# Fitting a minibinder to an ArsR family regulator

How can a small helical protein cover a patch of oily side chains while also satisfying the charged groups around it? That is the problem posed by this site on an ArsR family transcriptional regulator from Heliorestis, where leucines and valines lie beside arginine, glutamate and histidine. All structures and binding effects described here are predicted by computation, and none is an experimental finding.

Target sequence: MKDQELLQILRAVADESRLKILRTLEKRELCNCEITDVFSLRQSTVSHHLKILAEAHLITVRKEGKWNYYQLNHSTLEQLGPSLLQYVSAQIEEKPLCTREC

Starting binder, 77 residues: SLEEEIKEINDPLDKLEKKIDKLPDSKESEKKKRKLRRMIKILREIVKRIEKIDDPEIAKIILIVLEIVAPFMARRA

Co-folded model of the target and the binder:
């Protein structure tokens, strides 16, 4: 994945409520009604967080009647490891390079 | 602590390695084993390099991501 996509994911994870949602989704699927009750958040706040997570491709939605069920996006999670390693490696490598006087 | 966070990543990876070792030897199983072992190696390598990241906020976010990814992969293996 590209650096901009990776940064969007890192920003999406950098929130206490979204982290709690993601940690729960690691264990099981959640419907929208469960998220408001379990996390004691207003529905508008939950919708905001789910939108951010979906835009970062961290979660997907399955519709069943009038209920939305959310789960972690398998493909995104499989790509995160290689992309994070590439990002971390590039950061380390750039620091020691391009020193003209040394 | 950093040691505790690293343990939260490495413990699921250790469990996943044990599951992989128990998979039967077949052509389909060998593809799955290679993919999973590569993923484990990548995740462990990120952990090794985490101390070299100068920005502690970025390092913290990366650790949190790994704490989600590692158990997710182990559970679904």
């Amino acid at each position: 994945m590209k650096d901009q996509e990776l940064l969007q994911i890192l920003r999406a994870v950098a929130d206490e409520s979204r982290l709690k949602i993601l940690r729960t989704l690691e264990k099981r699927e959640l419907c929208n009604c469960e998220i408001t009750d379990v996390f004691s958040l207003r529905q508008s706040t939950v919708s905001h967080h789910l939108k951010i997570l979906a835009e970062a491709h961290l979660i997907t939605v399955r519709k069943e009647g009038k209920w939305n069920y959310y789960q972690l996006n398998h493909s995104t999670l499989e790509q995160l490891g290689p992309s994070l390693l590439q990002y971390v490696s590039a950061q380390i490598e750039e620091k020691p390079l391009c020193t003209r006087e040394c | 602590s950093l040691e505790e966070e690293i343990k939260e990543i490495n413990d699921p990876l250790d469990k996943l390695e044990k599951k992989i070792d128990k998979l039967p030897d077949s052509k389909e199983s060998e593809k799955k084993k290679r993919k999973l072992r590569r993923m484990i190696k990548i995740l462990r390598e990120i952990v090794k390099r985490i101390e070299k990241i100068d920005d502690p906020e970025i390092a913290k976010i990366i650790l949190i991501v790994l704490e989600i990814v590692a158990p997710f992969m182990a559970r679904r293996a």

The binder meets the target mainly through its second and third helices and the loop between them. Each variant is compared with the parent, meaning the best design so far.

## I46W + L66K + I68Y

What happens when I46W in helix 2 joins L66K and I68Y in helix 3?

The variant ranks far lower than the parent, and no reliable pose emerges. In the parent, binder I46 rests against target G81, L84 and L85, binder I68 meets target L22, and binder L66 grazes target L84. Two bulky rings and a new charge may be hard to accommodate on this nonpolar surface, but their effects cannot be separated.

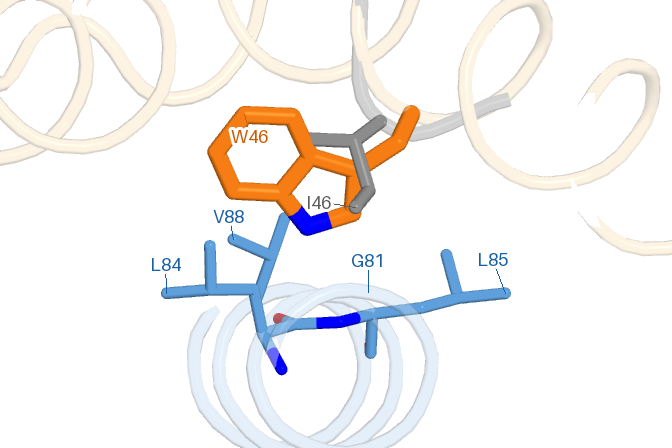
I46W is overlaid on the parent's pose near target G81, L84, L85 and V88, with the old side chain gray, the new one orange and target residues blue. Each close-up shows one of several predicted models, with close polar atoms joined by dashes; the description keeps to bonds found in a majority of the models.

## I62V + E67A

How does helix 3 respond to the smaller side chains of I62V + E67A?

This pair underperforms in silico. Binder V62 still touches target L84 and adds V88, but alanine cannot keep the salt bridge between binder E67 and target R23. Binder V65 also loses target V13. The missing charge pair is a plausible cost, though altered packing may contribute.

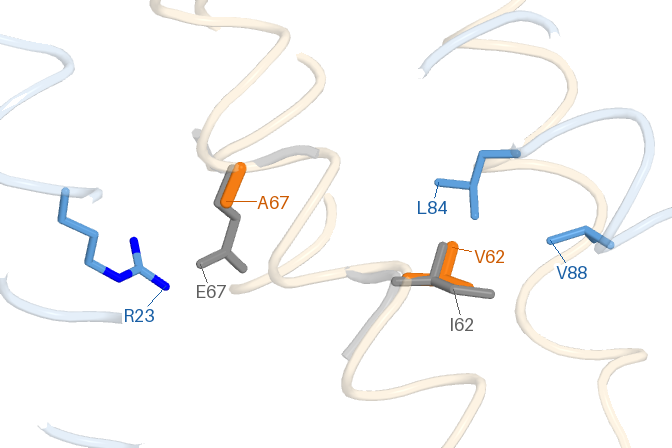
I62V and E67A are shown with target R23, L84 and V88.

## E45I + I46S + R76S

Where does the binder stand with E45I + I46S in helix 2 and R76S in helix 3?

It scores far below the parent, with a pose too uncertain to interpret. Originally, binder E45 lies against target L85, and binder R76 hydrogen-bonds to target H74. Serine at binder position 46 would put a small polar group beside the target's leucines. That may matter, although two other replacements accompany it.

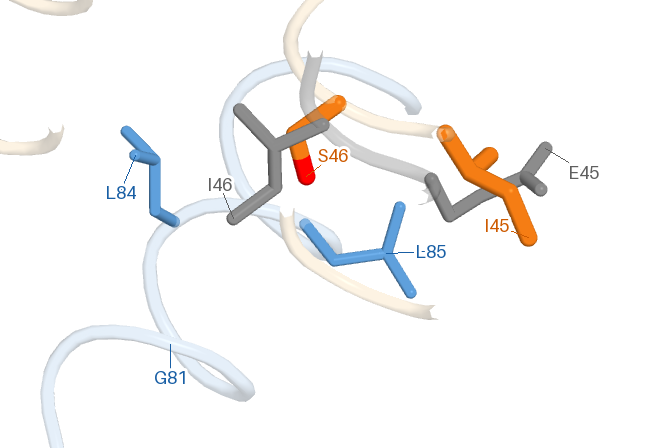
I46S and E45I are shown with target G81, L84 and L85.

## R49Y

What does the aromatic ring of R49Y bring to helix 2?

The result is inferior by the score. Binder R49 lies along target L85, V88 and I92 and hydrogen-bonds to S89. Tyrosine touches all four, but its hydrogen bond goes to target E93, and binder I64 gains target V13. The contacts offer no obvious explanation, though the bond to target S89 may be worth more than its substitute.

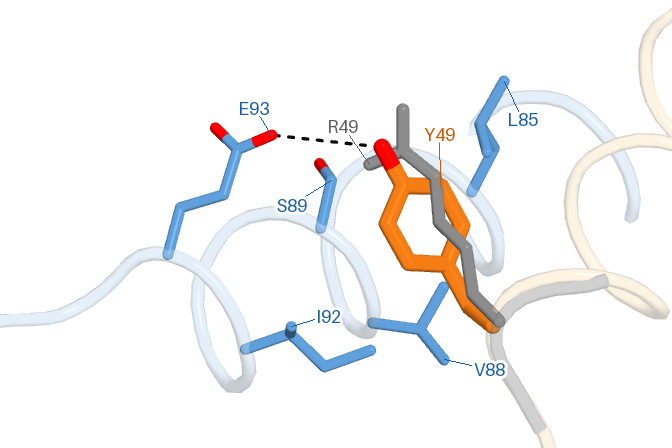
R49Y is shown with target L85, V88, S89, I92 and E93.

## L43P

How does L43P, within helix 2, compare with the parent?

It ranks worse. Binder L43 only brushes target G81, and proline makes no lasting contact. So little changes at the interface that the cause is probably internal: proline lacks the backbone hydrogen needed for regular helical bonding.

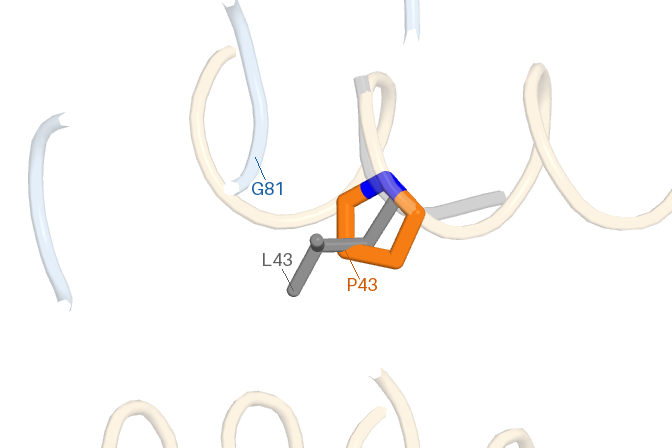
L43P is shown with target G81.

## I53F

What follows from I53F in the loop between helices 2 and 3?

The variant outperforms the parent in silico and takes its place. Binder I53 touches target V88, while phenylalanine reaches both V88 and Q91. The broader ring appears to cover more of this target helix, enough to offset binder R49 losing its packing against target L85 and V88.

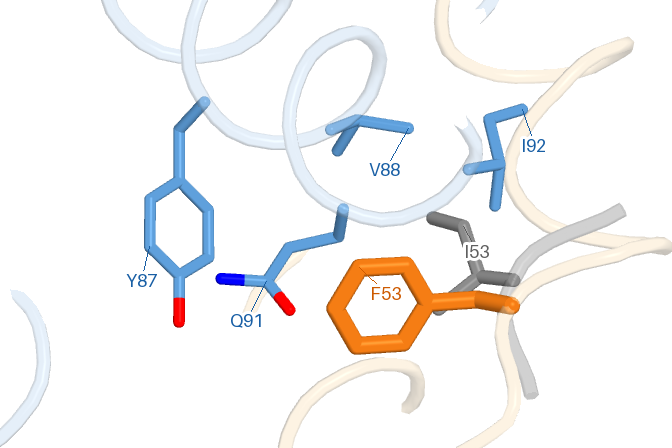
I53F is shown with target Y87, V88, Q91 and I92.

## R34K

Does R34K, an exchange of positive side chains in helix 2, change the ranking?

The two designs rank about level, so the parent stays. Neither side chain holds a steady contact with the target, and the charge is conserved. Binder V65 loses target L84, at no evident cost.

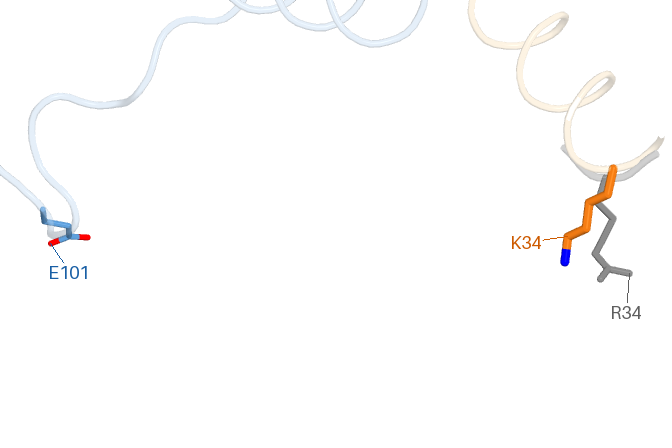
R34K is shown with target E101.

## I58A + V69L

How does the combination I58A + V69L in helix 3 fare?

It ranks far worse. Alanine gives up the marginal contact of binder I58 with target Y87, while leucine at binder position 69 meets target L80 just as valine does. These small differences do not explain so large a drop. Disturbed packing within the binder is one possibility.

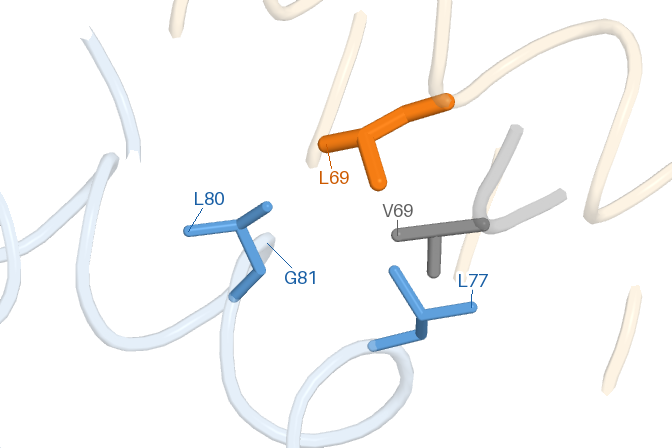
V69L is shown with target L77, L80 and G81.

## P71K + F72Y

What is the effect of P71K + F72Y, at neighboring positions in helix 3?

This variant scores above the parent and succeeds it. Binder Y72 keeps the ring's packing against target L72, H74 and L77, and hydrogen-bonds to H74, while the earlier backbone bond to target E26 disappears. Binder K71 lies against target E26, as proline did.

Elsewhere, binder R76 lets go of target H74, and binder I61 and I62 gain target V13 and L10, respectively. Tyrosine's hydroxyl may help, as may a lysine that suits both a helix and an acidic neighbor, but neither replacement is tested alone.

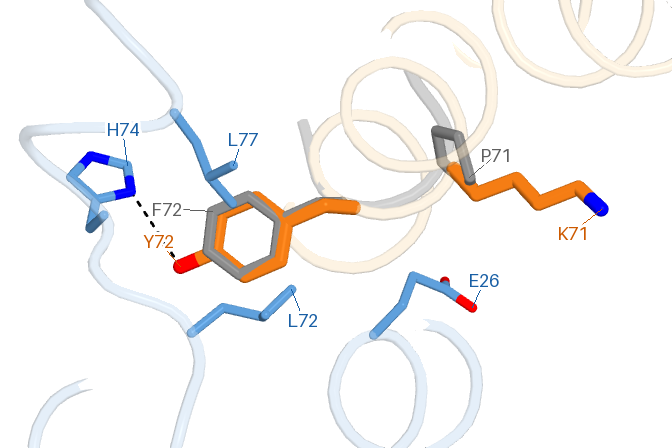
F72Y and P71K are shown with target E26, L72, H74 and L77.

## K52R

What difference does K52R make at the end of helix 2?

The ranking is essentially unchanged, and the replacement is not adopted. Both side chains lean on target I92, presumably through the hydrocarbon stretch that lysine and arginine share.

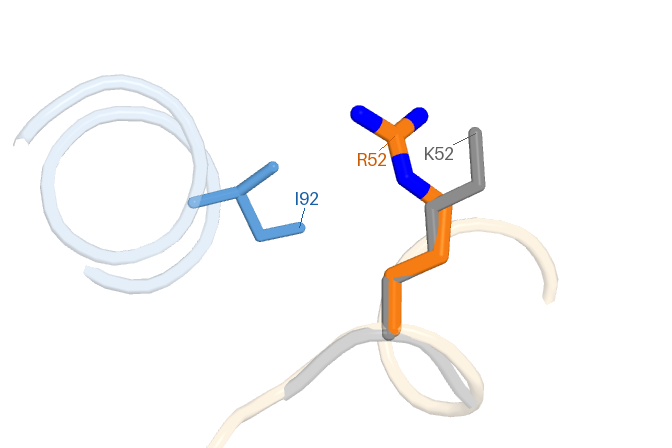
K52R is shown with target I92.

## I62A + R76K

How do I62A + R76K affect helix 3?

The variant is far inferior by the score. Binder I62 spans target L10, L84 and Y87, whereas alanine retains only L84. Binder K76 loses the faint contact of arginine with target H74. Binder L66 picks up target L84, but binder V65 loses it and binder K52 leaves target I92. Together with the earlier valine variant, this suggests that binder position 62 needs bulk, although neither variant isolates it.

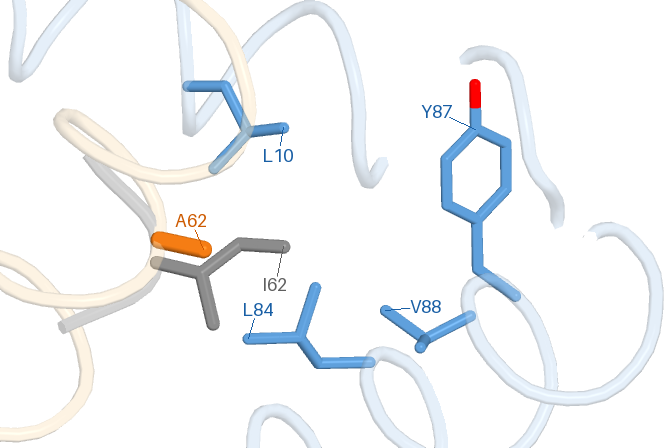
I62A is shown with target L10, L84, Y87 and V88.

## M39Q + E67K + Y72T

Where does the binder rank with M39Q in helix 2 and E67K + Y72T in helix 3?

It ranks lower than the parent. Binder M39 rests on target P82, but glutamine only grazes target E78. The charge reversal at binder position 67 removes the salt bridge to target R23. Binder T72 keeps only target L77, giving up L72 and H74, and binder R75 loses its salt bridge to target E26. A few packing contacts appear elsewhere, apparently without making up for these losses.

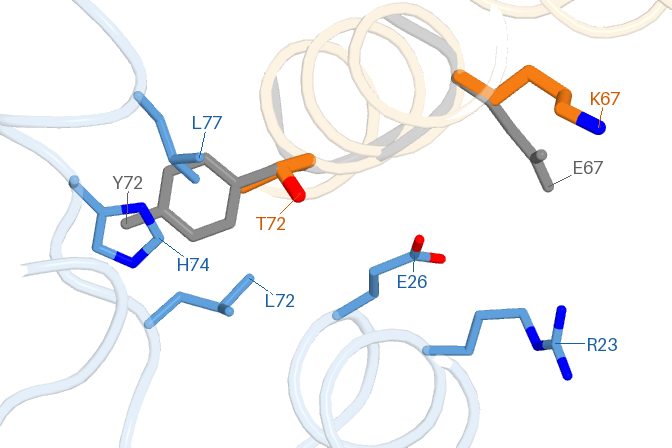
Y72T and E67K are shown with target R23, E26, L72, H74 and L77.

## I50K

What comes of placing a charge in helix 2 with I50K?

The variant underperforms by a wide margin in silico and yields no dependable pose. Binder I50 makes only glancing contact with target V88, so direct contacts explain little. The isoleucine may support the binder's own hydrophobic core, where a charge would be costly.

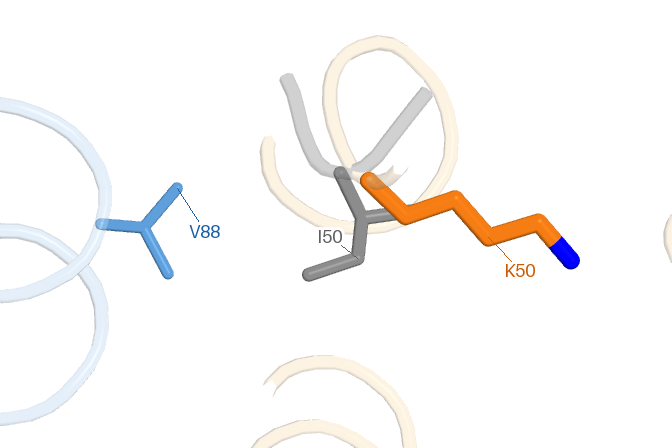
I50K is overlaid on the parent's pose near target V88.

## I42Y + Y72M

How does the binder take to I42Y in helix 2 with Y72M in helix 3?

The pair scores below the parent. Binder Y42 meets the same target residues as isoleucine: G81, P82 and L85. Binder M72 still touches target L72, H74 and L77 but loses the hydrogen bond to H74, which binder R76 now supplies. Binder M39 and V69 also gain packing. The contacts leave the drop unexplained, though either new shape may fit less snugly.

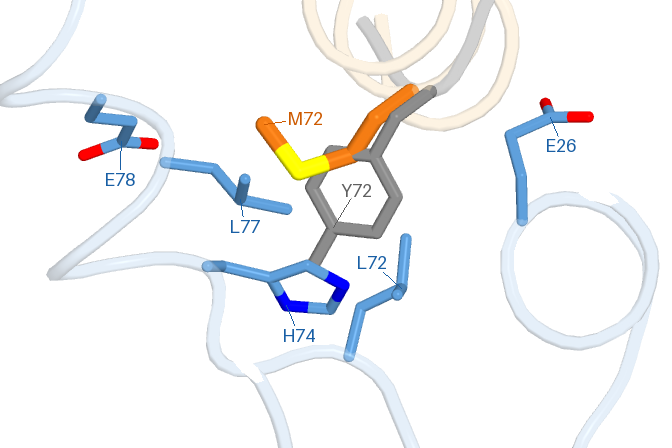
Y72M is shown with target E26, L72, H74, L77 and E78.

## R49M + E67N + R75K

What results from R49M in helix 2 together with E67N + R75K in helix 3?

This combination ranks worse. Binder M49 packs more widely, against target L85, V88, S89 and I92, but loses the hydrogen bond to S89. Binder N67 reduces the salt bridge with target R23 to a hydrogen bond. Binder K75 bonds to the backbone of target K27, abandoning arginine's salt bridge and backbone bond to target E26.

Binder K71 also shifts close to the like-charged target R23. Weaker polar pairing probably outweighs the added packing and a new salt bridge between binder D54 and target K95.

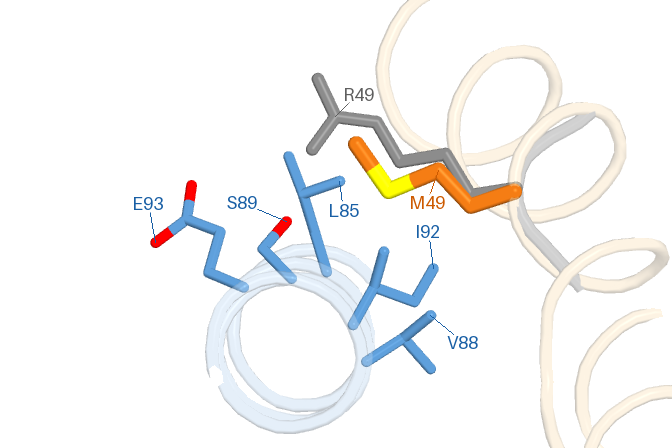
R49M is shown with target L85, V88, S89, I92 and E93.

## K52R + D54P + I64Q

How do K52R in helix 2, D54P in the loop and I64Q in helix 3 perform together?

The variant is superior by the score and becomes the parent. Binder R52 keeps target I92, and binder Q64 keeps target L19. Binder D54 sits near the like-charged target E94, whereas proline removes that repulsion and packs against target Q91, perhaps also stiffening the loop. Since K52R alone makes little difference, D54P or I64Q probably supplies the gain, but the two are never separated.

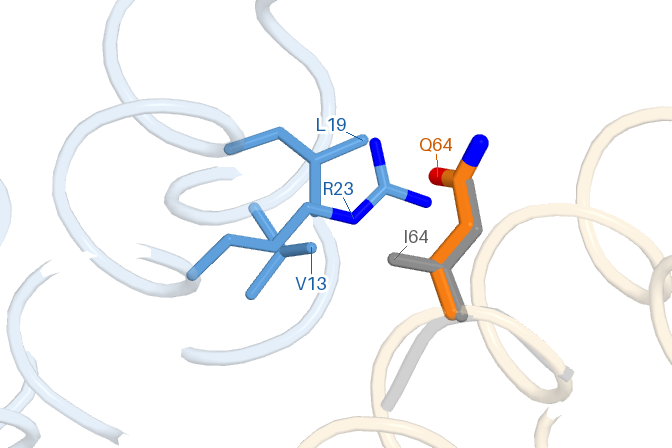
I64Q is shown with target V13, L19 and R23.

## The resulting design

The best design overall carries K52R + I53F + D54P + I64Q + P71K + F72Y. It ranks far higher than the starting binder, and its interface is predicted with confidence.

Final sequence: SLEEEIKEINDPLDKLEKKIDKLPDSKESEKKKRKLRRMIKILREIVKRIERFPDPEIAKIILQVLEIVAKYMARRA

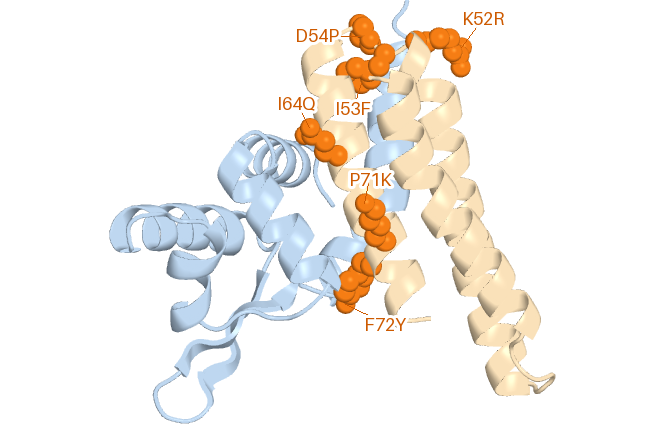
The final complex shows the target in pale blue, the binder in pale orange and the side chains that differ from the start as orange spheres.

## What this target wants from a binder

The predictions favor a center of medium-sized aliphatic side chains. Binder I42 and I46 cover target G81 and L85, while binder I61, I62, V65, I68 and V69 cover the surface formed by target L10, V13, L22, L80 and L84. Aromatic rings are favored toward the edges: binder F53 against target Y87, V88 and Q91, and binder Y72 against target L72, H74 and L77. Proline is accommodated at binder loop position 54, and glutamine at position 64.

Around this center, the predictions favor matched polar partners. Binder E67 pairs with target R23, binder R75 with target E26, and binder K35 with target E78, while binder R49 hydrogen-bonds to target S89. Binder positions 34 and 52 accept either lysine or arginine.

The computed results argue against proline at binder position 43, lysine at 50 and tyrosine at 49. With less certainty, because the replacements come in groups, they also discourage shrinking binder I62, greatly resizing I46, combining I58A with V69L, or giving up the charge of E67 or the ring at 72. Even a residue that hardly meets the target may be needed to hold the binder in shape.